# Mutating a minibinder against a CHAP domain-containing protein

Target sequence: MWNKQAAIDHLNAHAHAGSTGRCAAYTRQAIEAGGGGVILHRKHSAKDFGSSLTSAGFVEQPAGQTPQAGDVVIIQPIPGHPHGHMAMFNGSLWVSDFKQLHGFYPGHSYRVHKPDYKIYRHP

Starting binder, 83 residues: MKLSKEEKKIFRLIMAAIAHEIYTFLQKKGTKEAKKMAYDLEDLTDELMDLALQKGLIEMEDDVIVLTPEEVMKEVKDYIKKN

Predicted complex (target, then binder):
């Protein structure tokens, strides 16, 4: 069984205060630290991890729901950010390679453009 | 000019360390001005990382083990001592 608290603890312990340019690597390694045979197929860009998540047993959630601890967001690209974004909700904040103080969109440009996103949850 | 794989790795770590220290400082200060600065600079490091990738100063890495902020700072300091 996937241990979401172990995944959250890993992410919280490794997250920086600002971007390292490695949101997918940090989020993926945190998810895999939850064990239970949950392994994500690696993708070059964060935007493509949706299929990796569903293959690992995560289920896409309807838009607009209140996030729960362990939820993972996949956000599509915007101009200047061709790889998109990936983060996990820790119960209080969305966290990627850094603690995101202003929601799952990781920066001002994302919050202006509001690109498409999908949220995934492991049962 | 072509950077070695090791030079590209350390460049990314230097950028990450700077971002971490700047935002940590602003968060600890916590004033209205510091929060505004953090908001205005929020995109800076992510956009800089994307630009650095586009220009070949860093590269996408398939086998990276993620590092804590303390581990990144240690690697940057060790590099500076040697160079």
């Amino acid at each position: 069984m996937w241990n979401k608290q172990a995944a959250i603890d890993h992410l919280n312990a490794h997250a920086h205060a600002g971007s390292t340019g490695r949101c997918a690597a940090y989020t993926r390694q945190a998810i895999e630290a939850g064990g239970g045979g949950v392994i994500l197929h690696r993708k070059h860009s964060a935007k493509d991890f949706g299929s990796s998540l569903t293959s690992a047993g995560f289920v896409e959630q309807p838009a607009g729901q209140t996030p729960q601890a362990g939820d993972v967001v996949i956000i599509q690209p915007i101009p200047g950010h061709p790889h998109g974004h990936m983060a996990m909700f820790n119960g209080s904040l969305w966290v990627s390679d850094f603690k995101q103080l202003h929601g799952f969109y990781p920066g001002h440009s994302y919050r202006v453009h509001k690109p498409d996103y999908k949220i995934y949850r492991h049962p | 000019m072509k950077l070695s794989k090791e030079e590209k790795k350390i460049f990314r770590l230097i950028m990450a360390a700077i971002a971490h220290e700047i935002y940590t400082f602003l968060q600890k200060k916590g004033t209205k001005e510091a929060k505004k600065m953090a908001y205005d600079l929020e995109d800076l490091t992510d956009e800089l990382m994307d630009l650095a990738l586009q220009k070949g100063l860093i590269e996408m890495e398939d086998d990276v083990i993620v590092l804590t902020p303390e581990e990144v700072m240690k690697e940057v300091k060790d590099y500076i001592k040697k160079n």

The binder meets this CHAP domain-containing protein with three helices and a loop. Helix 1 follows the target loop from H16 to R22, and helix 2 reaches target S19, H81 and the stretch from H102 to R111. The binder's loop crosses target Y26, Q29 and R42, leading into helix 3 beside target H16. All structures and changes in binding here are computational predictions, with no measurement to confirm them.

Each mutant is compared with its parent, the best design so far.

## D to H at position 43

Binder D43, on helix 2, rests against target G107 and hydrogen-bonds to S109. Replacing it with H is predicted to be strongly deleterious, and the mutant has no reliable binding pose. The ring may be too bulky so close to the target backbone. D43 stays.

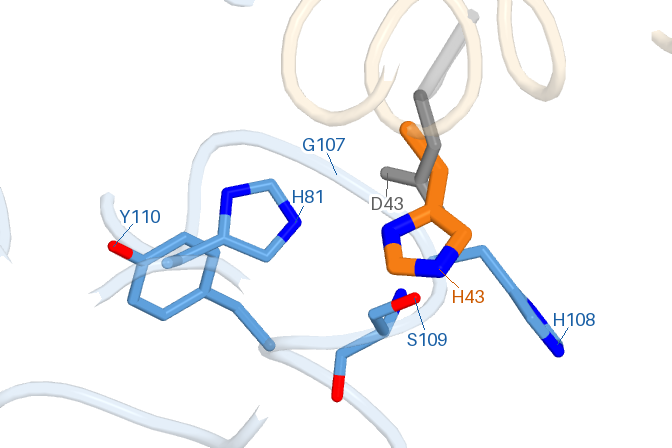
D to H at position 43, overlaid near target G107 and S109, with the old side chain gray, the new one orange and the target blue. Throughout, dashed lines are the polar contacts of just the one model drawn; only those that persist from model to model count as bonds in the text.

## R to E at position 12 and E to S at position 42

On helix 1, R12 lies against target R22 and hydrogen-bonds to the backbone of T20 and G21. On helix 2, E42 bonds to target H102 and pairs with R111. With both mutations, the modelled interaction gets much weaker, so neither is kept. No convincing pose remains. Lost polar contacts could be responsible, at either position.

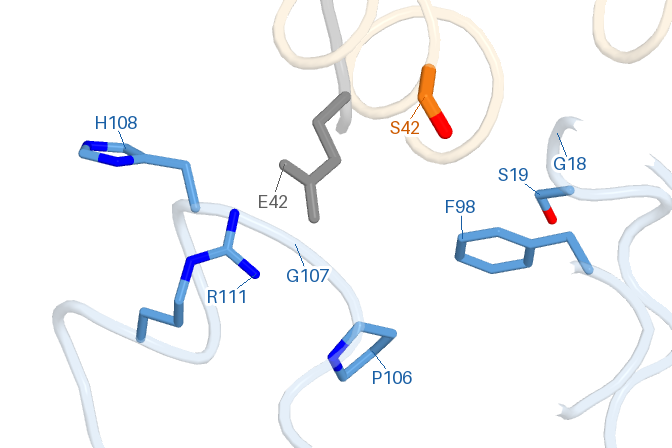
E to S at position 42, overlaid near target F98, G107 and R111.

## D to L at position 46

D46, midway along helix 2, hydrogen-bonds to target S19 and H81. L here is predicted to be beneficial, and this mutant becomes the parent. L46 gives up those bonds and packs against target S19 and P106, suggesting that the patch suits a nonpolar side chain better than a partly buried charge.

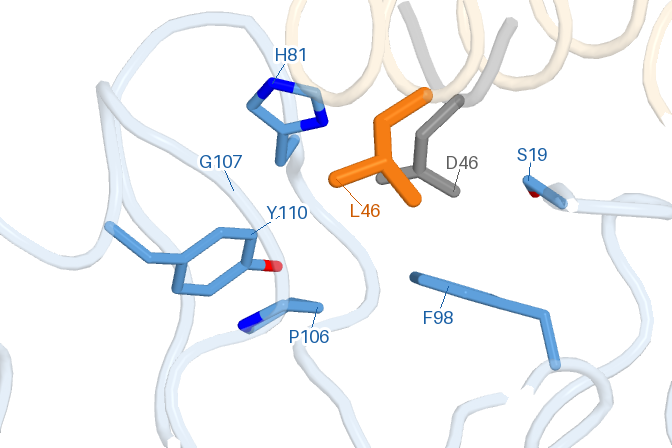
D to L at position 46, among target S19, H81 and P106.

## L to V at position 46 and I to P at position 65

Binder L46 touches target S19 and P106, while I65, in the binder's loop, only grazes target Q29. The modelled interaction gets stronger, and both mutations carry forward. V46 adds target F98 to its contacts, and the P65 backbone bonds to target R22, although helix 1 loses some contacts. Either a snugger nonpolar fit or a stiffer loop could explain the gain.

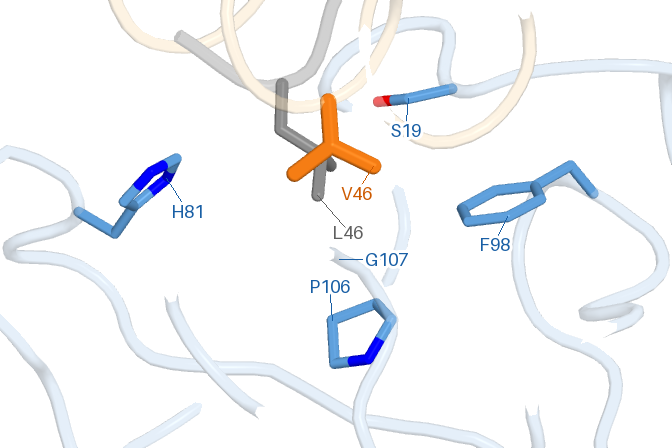
L to V at position 46, beside target S19, F98 and P106.

## P to L at position 69

P69 starts helix 3 and sits against target H14, A15 and H16. The change to L is predicted to be highly deleterious and is dropped. L69 makes no lasting contact, and binder M49 loses target G21. The compact ring probably fits this surface in a way that the branched side chain cannot.

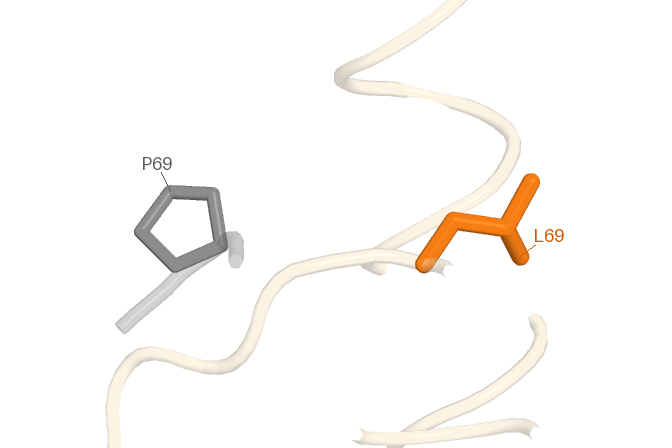
P to L at position 69, superposed, with no target residue in view.

## Y to I at position 23 and Y to D at position 39

Y23 on helix 1 touches target A17, and Y39 on helix 2 lies against target L101 and H102. Together the mutations are predicted to be beneficial, giving a new parent. I23 still touches target A17, D39 hydrogen-bonds to target H102, and binder A16 and H20 regain their contacts. Smaller side chains may let the helices settle closer, though neither mutation can be credited alone.

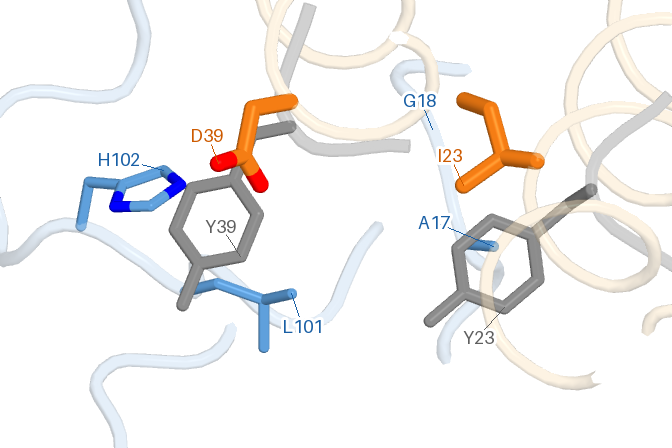
Y to I at position 23 and Y to D at position 39, with target A17, L101 and H102.

## E to R at position 42 and P to K at position 69

Binder E42 now touches target F98 and bonds to the L101 backbone, while binder P69 covers target A15 and H16. The pair is predicted to be neutral, so the parent stands. The binder's new R42 contacts target F98 and L101 and bonds to the A17 backbone, whereas K69 only brushes target H16. Gains at one site may offset losses at the other, or both changes may be tolerated.

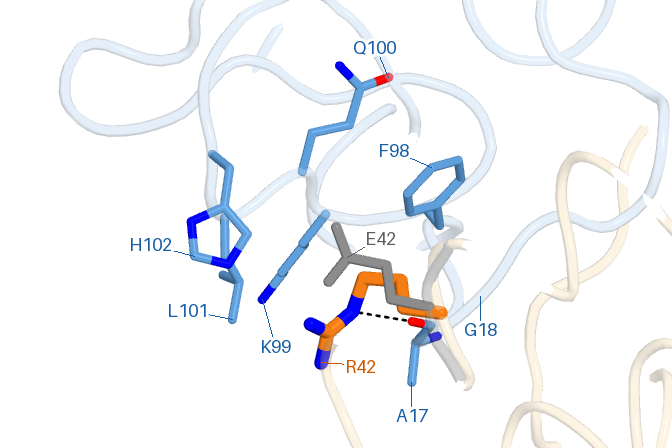
E to R at position 42, near target A17, F98 and L101.

## H to Q at position 20

H20 on helix 1 leans on target H16 and A17 and bonds to the A17 backbone. With Q, the modelled interaction is essentially unchanged, and H20 stays. Q20 preserves the hydrogen bond, so the ring's packing appears dispensable.

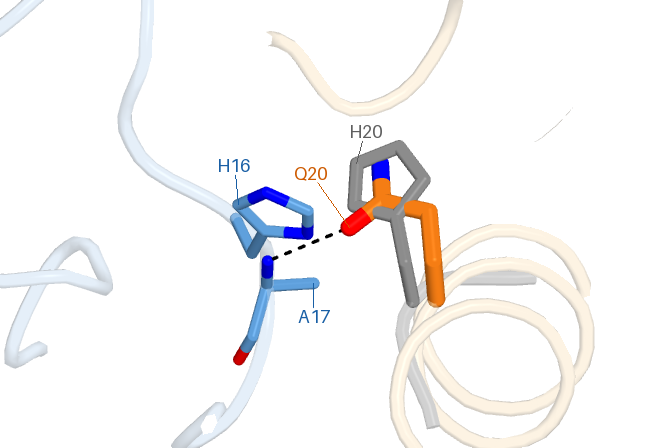
H to Q at position 20, beside target H16 and A17.

## L to N at position 67

L67, in the binder's loop, uses its backbone to hydrogen-bond to target H16 and Y26. Substituting N is predicted to be neutral and is not carried forward. The same bonds form, which probably explains why the side chain matters little.

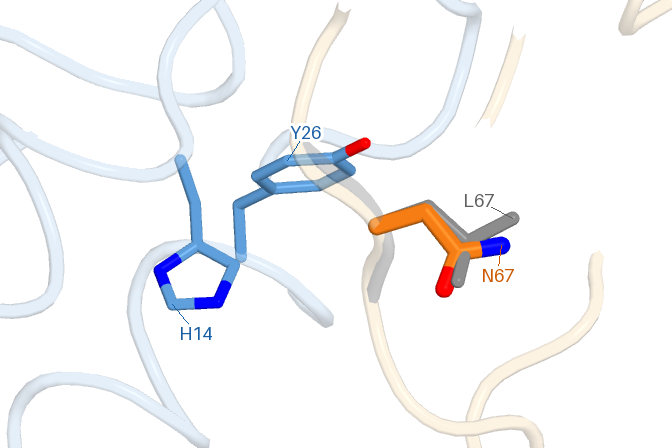
L to N at position 67, near target H14 and Y26.

## D to K at position 39 and V to L at position 72

Binder D39 bonds to target H102, and V72 on helix 3 touches target H16. The modelled interaction becomes far weaker, and the parent is retained. The binder shifts, neither new residue holds a contact, and binder T45 and V46 lose packing. K39 may be a poor partner for target H102, or L72 may crowd target H16; the pair cannot separate these effects.

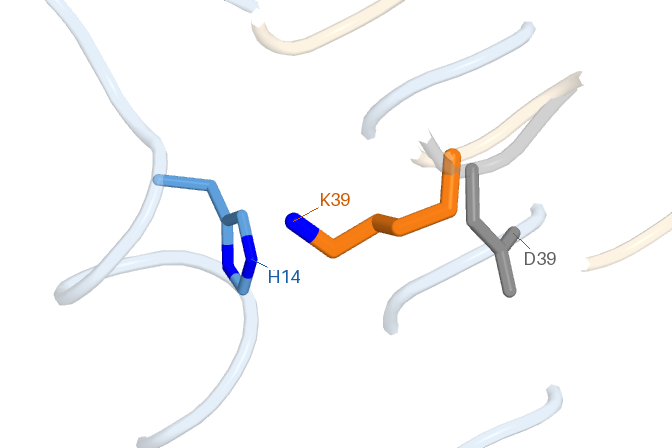
D to K at position 39, superposed, with target H14.

## R to D at position 12 and T to W at position 45

Binder R12 sits against the like charge of target R22. T45 on helix 2 touches target G18 and S19 and bonds to the S19 backbone. The predicted effect is neutral, and neither mutation is kept. D12 forms a salt bridge with target R22 and W45 rests on target S19, but the hydrogen bond at position 45 goes, as does the bridge from binder D63 to target R42. These changes may cancel.

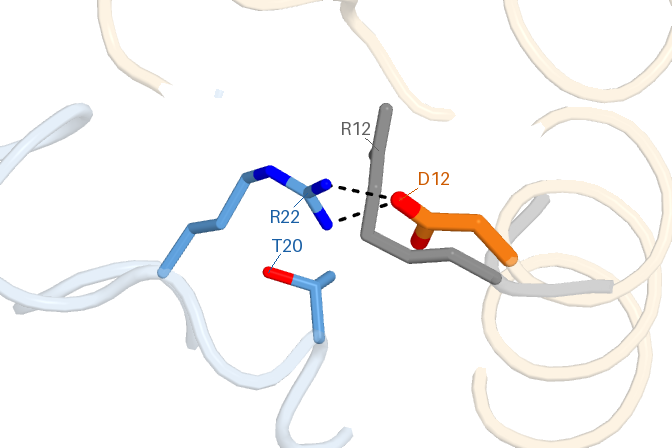
R to D at position 12, beside target T20 and R22.

## D to R at position 43 and L to Q at position 53

In this parent, D43 lies against target G107 and H108 and pairs with R111. L53, further along helix 2, scarcely reaches target G21. This mutant is predicted to be severely deleterious and is discarded. It has no dependable pose. A long, positive side chain beside target R111 is the likelier cause, given the earlier result with H43, but Q53 may contribute.

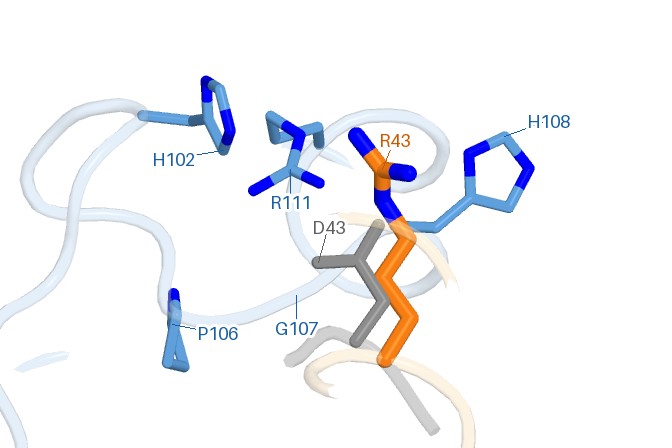
D to R at position 43, overlaid near target G107, H108 and R111.

## T to Y at position 45 and L to S at position 67

Binder T45 contacts target G18 and S19, and the L67 backbone bonds to target H16 and Y26. Modelled binding stays about level, leaving the parent in place. Y45 makes only glancing contact with target S19, S67 keeps the backbone bonds, and binder Q54 gains a bond to the target G80 backbone. The contacts of T45 seem replaceable.

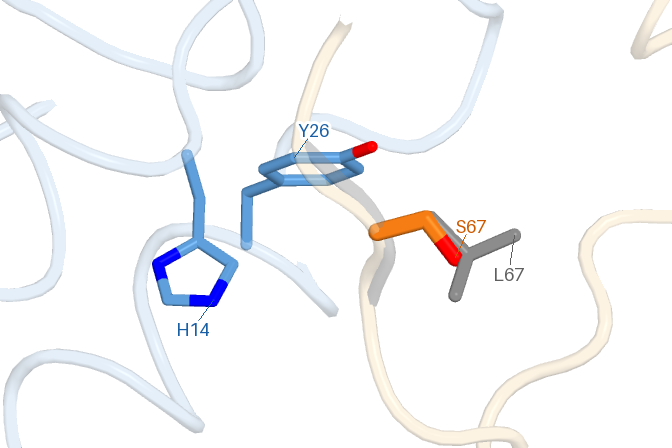
L to S at position 67, near target H14 and Y26.

## D to G at position 43 and D to P at position 50

On helix 2, D43 pairs with target R111 and D50 hydrogen-bonds to target H81. The combination is predicted to be neutral and is not adopted. G43 has no persistent contact, while P50 still touches target H81. The contacts do not explain why two helix-unfriendly residues cost so little, but position 43 seems to tolerate losing its side chain better than gaining a large one.

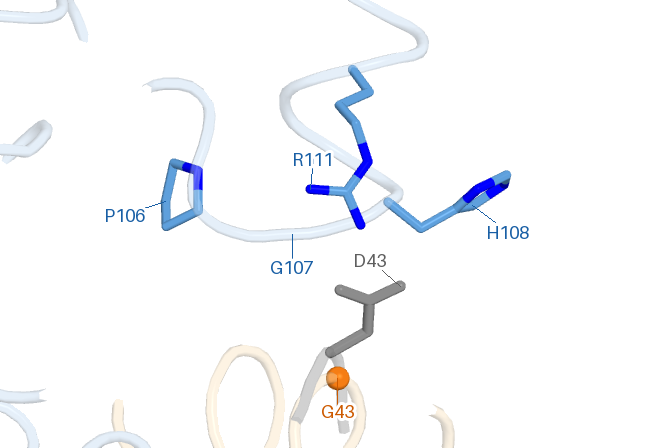
D to G at position 43, beside target G107, H108 and R111.

## E to Q at position 42 and V to D at position 64

Binder E42 contacts target F98 and L101, and the backbone of loop residue V64 bonds to target R22 and Q29. The modelled interaction hardly changes, so the parent remains. Q42 adds bonds to the backbone of target A17 and K99, and D64 keeps the loop's bonds. Position 42 apparently does not need a negative charge.

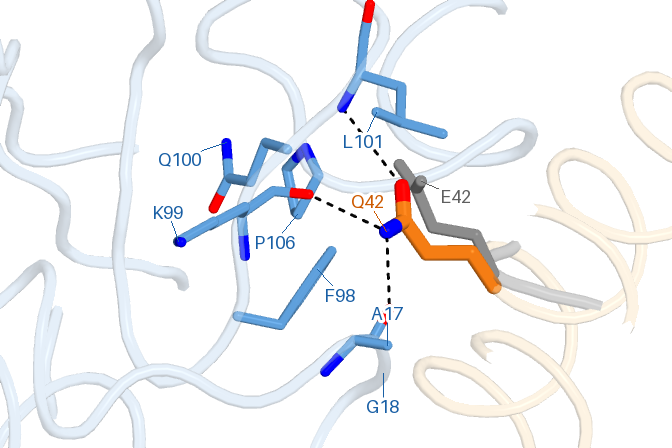
E to Q at position 42, among target A17, F98, K99 and L101.

## T to K at position 45 and E to K at position 61

Binder T45 sits on target G18 and S19, and the backbone of loop residue E61 bonds to target R22. With K at both, the modelled interaction gets much weaker, and the mutant is set aside. No trustworthy pose emerges. Since position 45 accepts W and Y in other mutants, bulk is a less likely cause than added positive charge, perhaps near target R22.

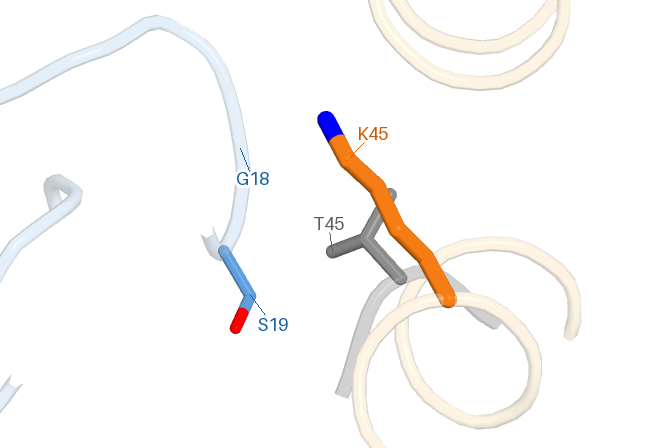
T to K at position 45, beside target G18 and S19.

## P to Q at position 65 and P to N at position 69

Binder P65 lightly touches target R22 and Q29, while P69 rests on target A15 and H16. Replacing both is predicted to be strongly deleterious, so both stay. Neither new residue keeps a contact, and the binder moves, losing the links from D39, M60 and E61 to target H102, H44 and R22, respectively. The rings may help hold the loop and the start of helix 3 in shape.

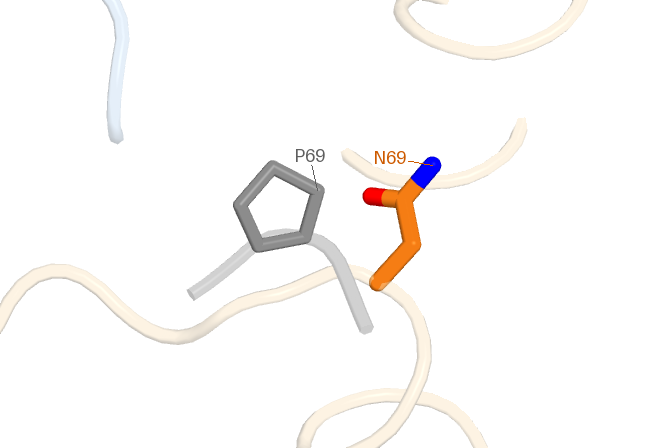
P to N at position 69, superposed, with no target residue in view.

## M to S at position 60

M60, in the binder's loop, packs against target H44 and H83, and its backbone bonds to target R22. S is predicted to be neutral here and is not retained. S60 hardly reaches target H44, suggesting that this packing adds little.

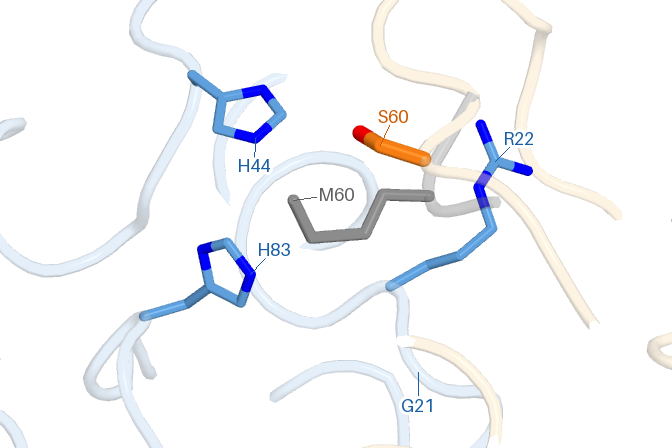
M to S at position 60, near target R22, H44 and H83.

## V to I at position 66

Binder loop residue V66 nestles among target H14, A25, Y26 and Q29. With I, the modelled interaction is about as strong, and the parent stands. I66 touches the same residues; the loop loses backbone bonds to target Q29 but gains polar contacts with target R22 and R42. The pocket seems to have room for an extra carbon without rewarding it.

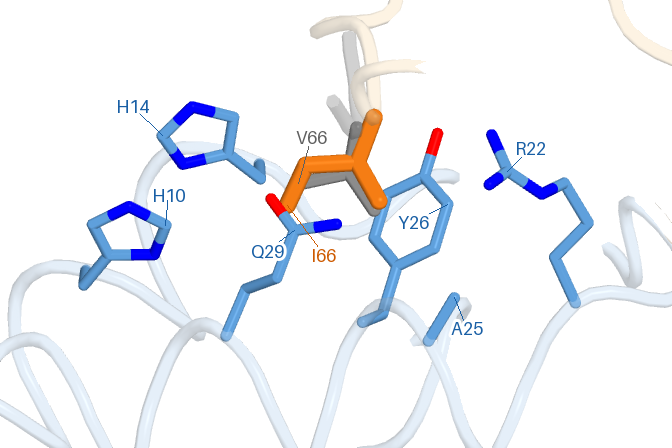
V to I at position 66, among target H14, A25, Y26 and Q29.

## The best design and what the target wants

Final sequence: MKLSKEEKKIFRLIMAAIAHEIITFLQKKGTKEAKKMADDLEDLTVELMDLALQKGLIEMEDDVPVLTPEEVMKEVKDYIKKN

This design carries Y to I at position 23, Y to D at position 39, D to V at position 46 and I to P at position 65. Its modelled interface is well defined, and its predicted binding is far stronger than that of the starting binder.

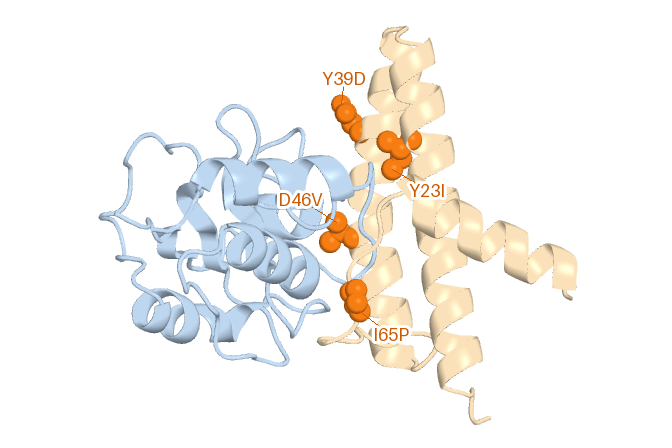
The final complex, with the target pale blue, the binder pale orange and side chains that differ from the start as orange spheres.

On helix 2, the predictions favor a nonpolar residue such as V at position 46, facing target F98 and P106. This is the only position where a lone mutation gives a predicted gain. They also favor D39 beside target H102, in combination with I23 on helix 1, and a small residue at position 43, where D can pair with target R111. Position 42 accepts E, Q or R, all long enough to touch target F98 and bond to nearby backbone.

In the binder's loop and helix 3, the models favor V or I at position 66 and keeping P65, P69 and V72. Positions 64 and 67 bond through their backbones and tolerate polar side chains.

The predictions argue against large or basic residues at position 43, L at position 69, replacing P65 and P69 together, and combining E12 with S42. K at positions 39, 45 and 61 also looks risky, although that evidence comes only from paired mutations.